The target was a cytochrome c domain-containing protein from Candidatus Jettenia ecosi, possibly just one domain of it. Its site was a largely helical patch near the N-terminus, bordered by loops.

Target sequence: MNAKDLFEYHCVTCHGGDGKGTKRGQALKAPNLSDANWQASRKDEEILNSIINGKNKMPRWSDKLKEEEIQSLARYVRRLAPQKRP

Starting design, a 91-residue minibinder: SNLFEYYSDEEAMRIAHAMVDTFEARLRREGRLSRRQRRLYMQSLNMLAMVAEESGDKPAAARYYEKARLMRELFSRSPNWREGYEAIINQ

A model of the two together, with the target as the first chain:
């Protein structure tokens, strides 16, 4: 299953389809994943580790998703940053 | 975009249960759900898991997350999903 489908299934409730966060996610202090400053402030390993272990109110995913799926989600989160146009 | 954005936890739980019941009845009857219906179904299972965990009912949260994992695997296959769904709920 590709990362977009996994994100829509499991992450959108709090992070929103564009990563900006829903009202529920904001109440749980979920970051705006599409914010350029947030993206620049996080190493790839930190994003990956947050998905693996959970963080604050975000559930741990290491016992719910395969390792490859978690890695794919971490890469997908990077793609939520503003994109340069050709 | 987010089905549950404007609901209290109590309302969100009630809606999530109704969505799960409705779509599982459709799976039993028709063996398929549209892409949008599968998305709403999965979001409902995740909401149930999250609220169960926040209320301290870890066994219920684990059951909802495991059901979500199994249903995700099922939906990755070609329909009809009736037989696979029945196997999941009977384990």
């Amino acid at each position: 299953m590709n990362a977009k489908d996994l994100f829509e299934y499991h992450c959108v409730t709090c992070h929103g389809g564009d990563g900006k966060g829903t009202k529920r996610g904001q109440a749980l202090k979920a970051p705006n994943l599409s914010d350029a400053n947030w993206q620049a402030s996080r190493k790839d390993e930190e994003i990956l580790n947050s998905i693996i272990n959970g963080k604050n109110k975000m559930p741990r995913w290491s016992d719910k998703l395969k390792e490859e799926e978690i890695q794919s989600l971490a890469r997908y989160v990077r793609r939520l940053a503003p994109q340069k146009r050709p | 975009s987010n089905l549950f954005e404007y609901y209290s936890d109590e309302e969100a739980m009630r809606i999530a249960h109704a969505m799960v019941d409705t779509f599982e009845a459709r799976l039993r009857r028709e063996g398929r759900l549209s892409r949008r219906q599968r998305r709403l179904y999965m979001q409902s299972l995740n909401m149930l898991a999250m609220v169960a965990e926040e209320s301290g009912d870890k066994p219920a949260a684990a059951r909802y997350y495991e059901k979500a994992r199994l249903m995700r695997e099922l939906f990755s296959r070609s329909p009809n999903w009736r037989e696979g769904y029945e196997a999941i709920i009977n384990q």

The binder's second helix lay across target E8, Y9 and H10. Its third helix reached target P59 and K64, while its N-terminal loop and first helix faced target K23 and R24. All structures, and all verdicts on whether binding rose, fell or held, came from computation rather than measurement.

Each variant was built on the best design so far, the incumbent, and compared with it. Mutations always refer to the binder.

## Variant 1: Q43->R

Binder Q43, in helix 2, hydrogen-bonded to the backbone of target E8. With arginine there, computed binding went down. The new side chain only brushed target E8, Y9, V12 and T13, suggesting it was too long to make glutamine's bond.

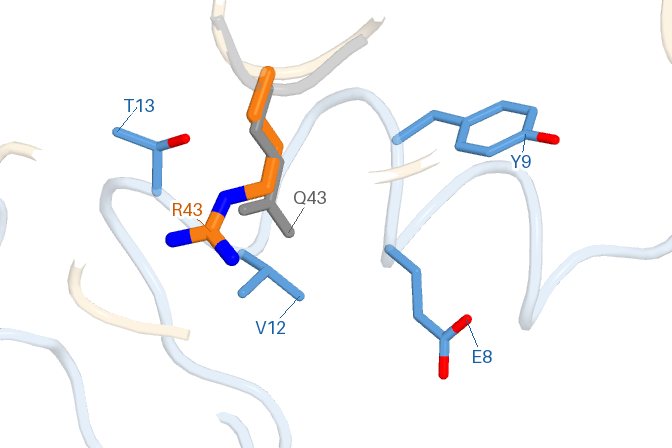
Q43->R beside target E8, Y9, V12 and T13, with the old side chain gray, the new one orange and target residues blue. These views use one predicted model apiece and draw its polar contacts as dashes; the discussion ignores those that don't recur across predictions.

## Variant 2: S1->E and E73->K

Binder S1 had no steady contact, and E73 in helix 3 grazed target K66. Computed binding dropped for the pair. Neither new residue held a contact, and binder N46 stopped packing on target H10. A lysine near target K66 may have been unfavorable, but the mutations were not separated.

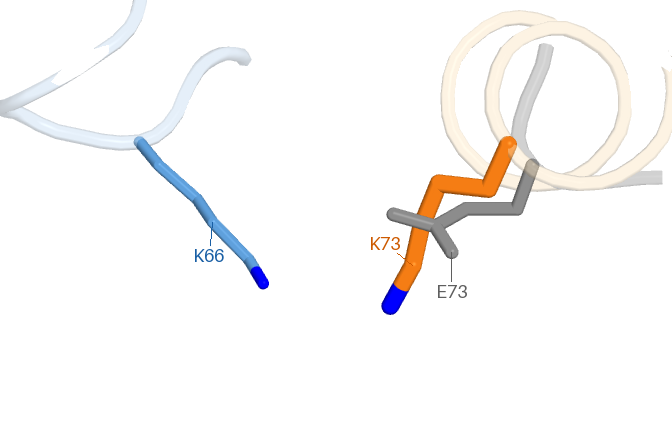
E73->K near target K66.

## Variant 3: M42->W

In helix 2, binder M42 packed against target Y9. Tryptophan sent computed binding sharply down, and the complex could not be modelled with confidence. A rigid double ring probably did not fit where flexible methionine had.

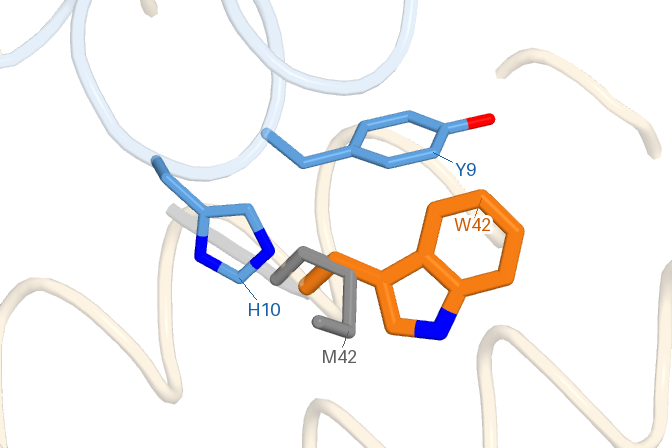
M42->W with target Y9 and H10.

## Variant 4: R69->Y

Binder R69, in helix 3, made only glancing contact with target K64. Computed binding was about unchanged. Tyrosine likewise skimmed target K64 and K66, so this edge position apparently did not need a positive charge. The incumbent stayed.

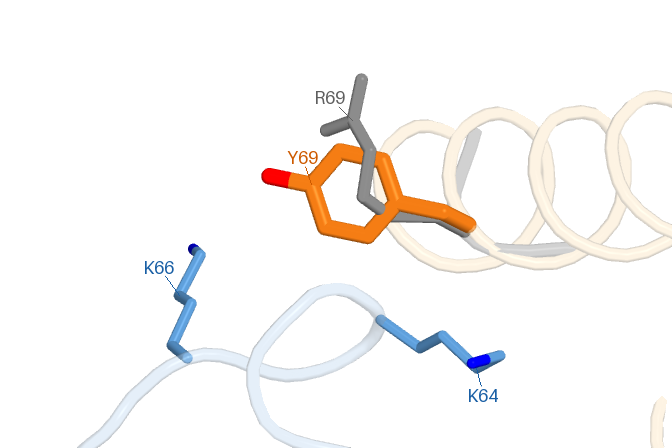
R69->Y next to target K64 and K66.

## Variant 5: R39->K

Binder R39 rested on target E8 from helix 2. Swapping in lysine left computed binding about level, and the mutation was not kept. Lysine packed on target Y9 instead, and either long, basic side chain seemed adequate.

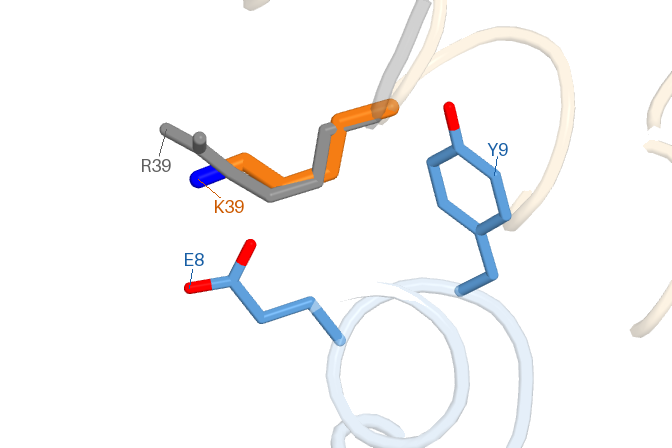
R39->K with target E8 and Y9.

## Variant 6: R38->H and R72->A

Binder R38 lay just within reach of target Y9. Binder R72, in helix 3, packed on target M1 and Y9 and hydrogen-bonded to H10 and the K64 backbone. Computed binding went far down, with no reliable pose. Alanine could replace none of R72's reach, making it the likelier cause, though R38->H may have contributed.

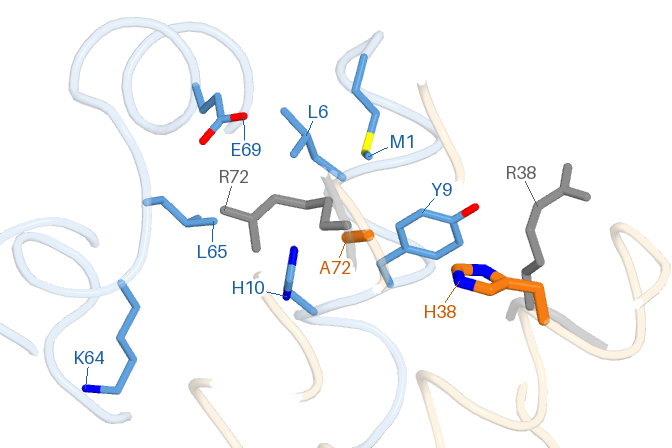
R72->A and R38->H among target M1, L6, Y9, H10, K64, L65 and E69.

## Variant 7: N2->Y and Q43->Y

From the N-terminal loop, binder N2 hydrogen-bonded to the backbone of target T13 and packed on T13 and T22. Binder Q43 bonded to the target E8 backbone. The double tyrosine variant brought computed binding down, and its placement was uncertain. Either ring might have been too bulky to replace an amide so close to the target's backbone.

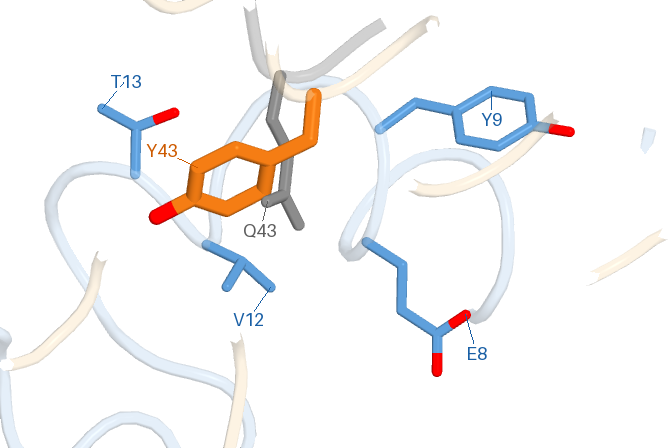
Q43->Y alongside target E8, Y9, V12 and T13.

## Variant 8: M47->D

Binder M47, in helix 2, packed against target R24. Computed binding fell, and no trustworthy pose emerged. Aspartate might look like a natural partner for arginine, but this position probably needed nonpolar packing, which a short, charged side chain could not supply.

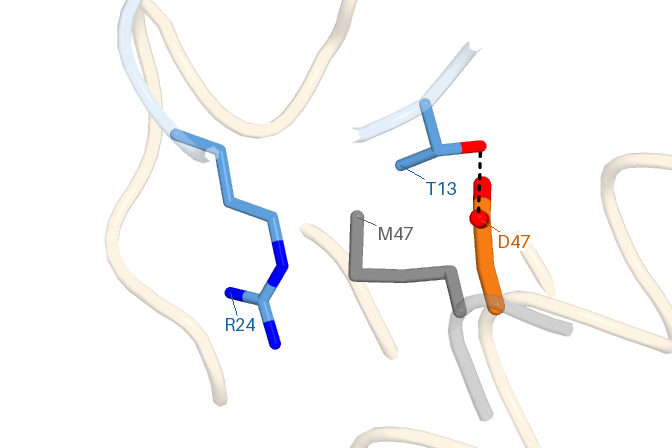
M47->D with target T13 and R24.

## Variant 9: R69->E

This variant returned to binder R69 and its light touch on target K64. Down went computed binding. Glutamate grazed target D63 and K64, and binder N46 lost its packing on target H10. Since neutral tyrosine had been tolerated, repulsion from target D63 was a plausible cause.

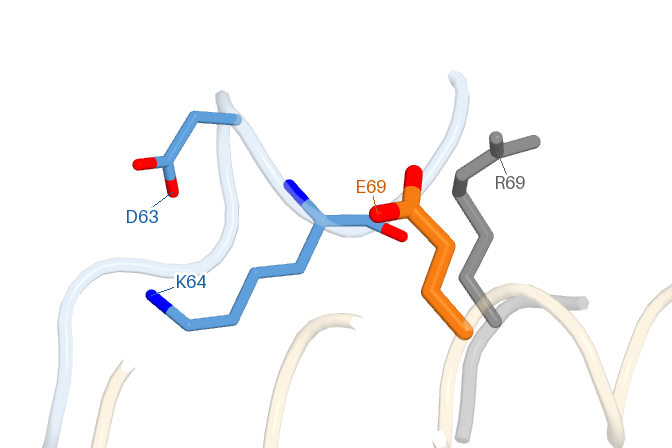
R69->E near target D63 and K64.

## Variant 10: S8->W

Binder S8, in the loop before helix 1, scarcely reached target R24. Computed binding went down with tryptophan. The ring did pack on target R24 and L28, and binder Y7 gained a backbone hydrogen bond to target R24, but binder N2 lost its hold on target T13 and T22. The new contacts seemingly came at the price of displacing the loop.

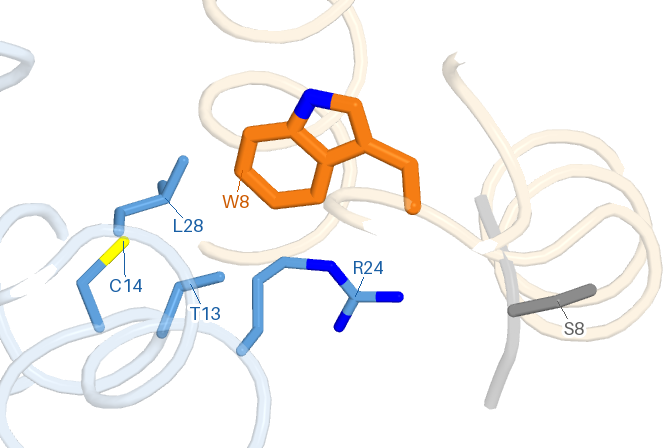
S8->W with target T13, C14, R24 and L28, the old binder overlaid on the new pose.

## Variant 11: R38->I and Y65->S

Binder R38 was marginal to target Y9, whereas Y65 in helix 3 packed on target P59 and K64. The result was a steep fall in computed binding and no dependable model of the complex. Losing the aromatic ring was a likely reason, but both large drops involving R38 came in pairs, so its own role remained open.

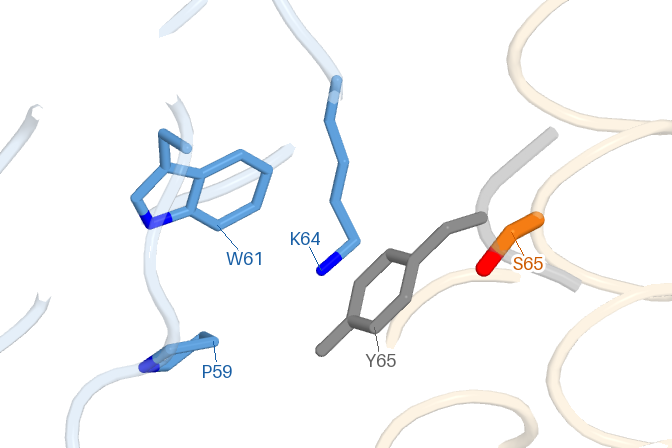
Y65->S facing target P59, W61 and K64.

## Variant 12: N2->H

Here binder N2, which touched target T22 and bonded to the T13 backbone, was mutated alone. Computed binding held roughly steady, leaving the incumbent in place. Histidine kept only the packing on target T13, so the hydrogen bond appeared dispensable.

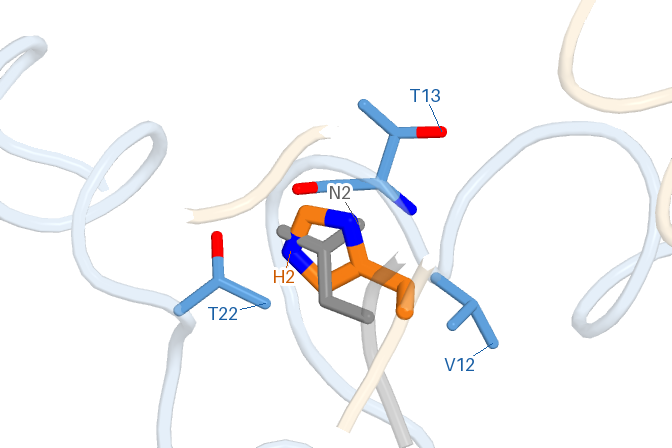
N2->H with target V12, T13 and T22.

## Variant 13: Y6->F

Binder Y6 leaned on target K23 from the N-terminal loop. Removing its hydroxyl made little difference to computed binding, and the mutation was not adopted. Phenylalanine had no lasting target contact, implying that this packing had contributed little.

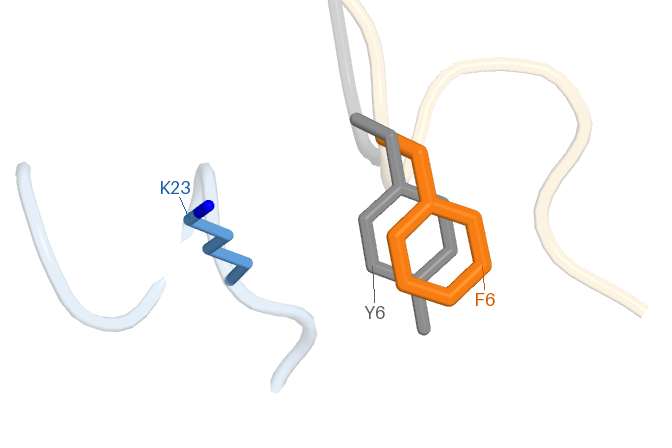
Y6->F beside target K23.

## Variant 14: N46->V

Binder N46, in the middle of helix 2, hydrogen-bonded to target H10 and the Y9 backbone, and also packed on H10. Computed binding went up by a large margin, and this variant became the incumbent.

Valine kept the packing on target H10 without the hydrogen bonds. Around it, binder R39 gained packing on target Y9, binder E5 formed a backbone-to-backbone hydrogen bond with target K23, and binder N2 moved from target T13 and T22 to V12. A compact, branched side chain probably seated the helix better than asparagine had.

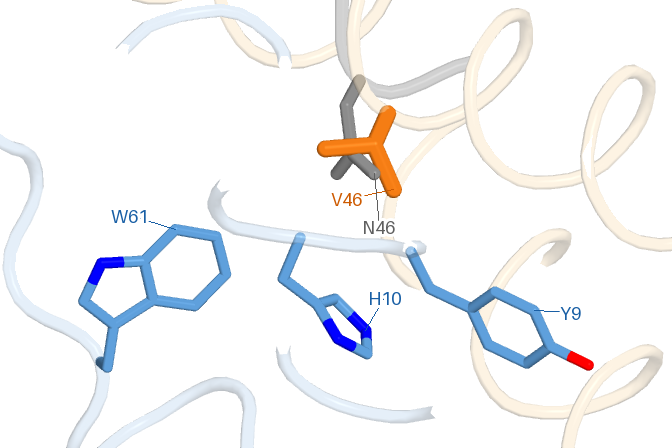
N46->V with target Y9, H10 and W61.

## Variant 15: M47->L and R72->K

In the new incumbent, binder M47 packed on target T13 and R24, while binder R72 packed on target M1, Y9 and H10 and hydrogen-bonded to H10. Computed binding rose, and both mutations were carried forward.

Leucine retained the packing on target R24. Lysine lay against target M1, Y9 and L65 and formed a salt bridge with target E69, and binder E73 gained one with target K66. Either the new charge pairs or leucine's less flexible, helix-friendly side chain could have helped.

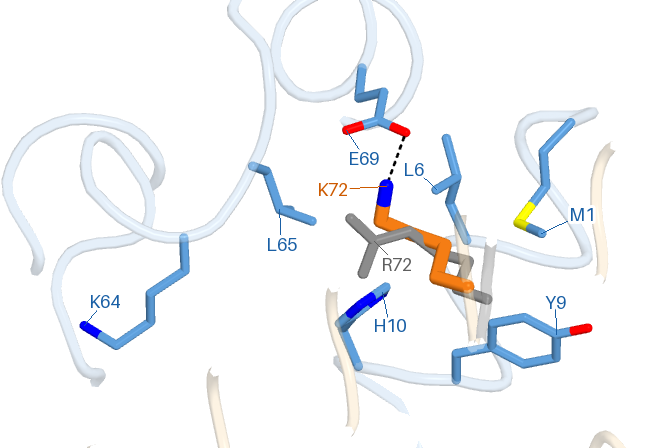
R72->K among target M1, L6, Y9, H10, K64, L65 and E69.

## Variant 16: L47->F and Y65->H

Binder L47 sat on target R24, and binder Y65 now packed on target W61 and K64. Together the mutations drove computed binding far down. Phenylalanine touched target T13 and R24, while histidine kept only target K64. As in variant 11, a smaller residue at 65 may have covered too little of the target loop, although crowding by phenylalanine was also possible.

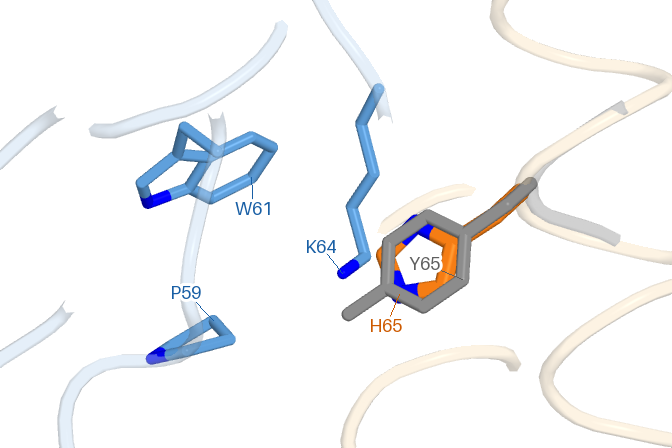
Y65->H facing target P59, W61 and K64.

## Variant 17: V46->T and K72->R

Binder V46 packed on target H10. Binder K72 contacted target M1, Y9 and L65 and paired with target E69. Computed binding went up, making this the incumbent.

Threonine kept the packing and restored hydrogen bonds to target H10 and the Y9 backbone. Arginine again bonded to target H10 and the K64 backbone, though the salt bridges to target E69 and K66 were gone. Threonine plausibly combined valine's shape with asparagine's hydrogen bonding, but its share could not be separated from arginine's.

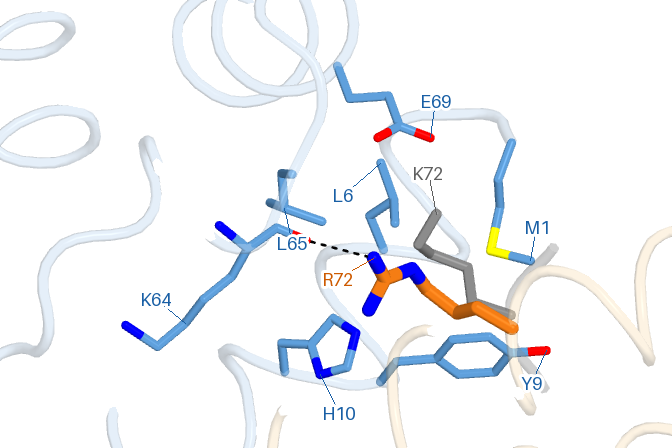
K72->R with target M1, L6, Y9, H10, K64, L65 and E69.

## Variant 18: M42->Q and E54->Q

Binder M42 packed on target Y9, and E54, farther along helix 2, had a salt bridge with target R24. This pair lowered computed binding. Binder Q42 still lay on target Y9, but Q54 merely skimmed target L28. The lost charge pair, a more polar neighbor for target Y9, or both could have been responsible.

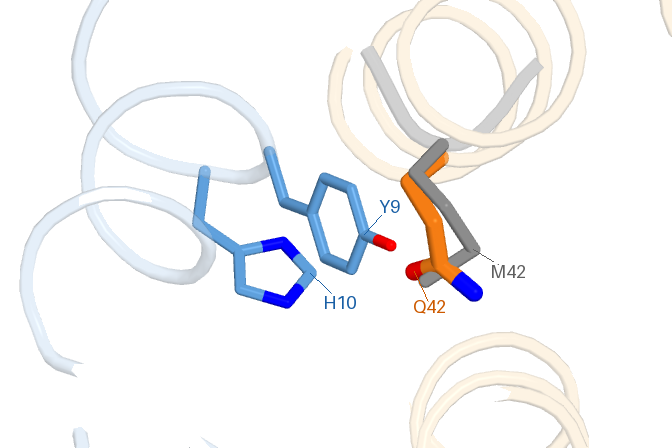
M42->Q next to target Y9 and H10.

## Variant 19: E5->T and D9->Y

Binder E5 packed on target T22 and shared a backbone hydrogen bond with target K23. Binder D9, in helix 1, formed a salt bridge with target R24. Computed binding declined. Neither replacement stayed in contact with the target, suggesting that this end of the binder had lost its anchoring.

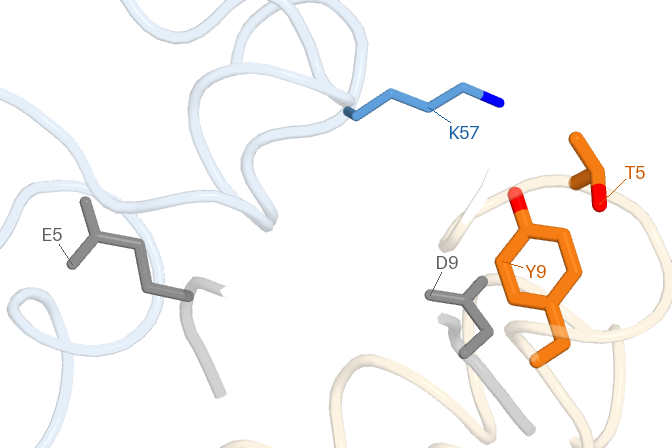
E5->T and D9->Y with target K57, the old binder overlaid on the new pose.

## The best design

Variant 17 was the best overall, with a confidently modelled interface and computed binding far above the start. Because position 72 had returned to arginine, its only net mutations were N46->T and M47->L.

Final sequence: SNLFEYYSDEEAMRIAHAMVDTFEARLRREGRLSRRQRRLYMQSLTLLAMVAEESGDKPAAARYYEKARLMRELFSRSPNWREGYEAIINQ

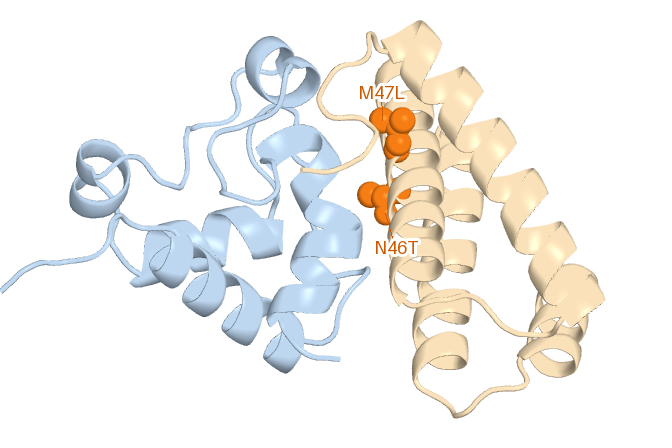
The whole final complex, target pale blue and binder pale orange, with side chains that differ from the start as orange spheres.

## What the predictions favored

The predicted interface centered on target Y9 and H10. The predictions favored a small, branched residue there at binder position 46: valine gave the only gain traceable to a single mutation, and threonine added hydrogen bonds. Around it they favored methionine at 42, glutamine at 43 for the target E8 backbone, and a long, basic side chain at 72, with arginine accompanying threonine in the best design.

On the flanks, the favored designs had tyrosine at binder 65 against the target loop from P59 to K64. They met target R24 with an aliphatic residue at binder 47 and acids at 9 and 54. The evidence for 9, 54, 65 and 72 came only from paired mutations. Binder positions 2, 6, 39 and 69 tolerated some substitution without predicted gain.

The predictions disfavored tryptophan at binder 8 or 42, arginine at 43, aspartate at 47 and glutamate at 69. Overall, they favored a close fit against target Y9 and H10 over added bulk or charge.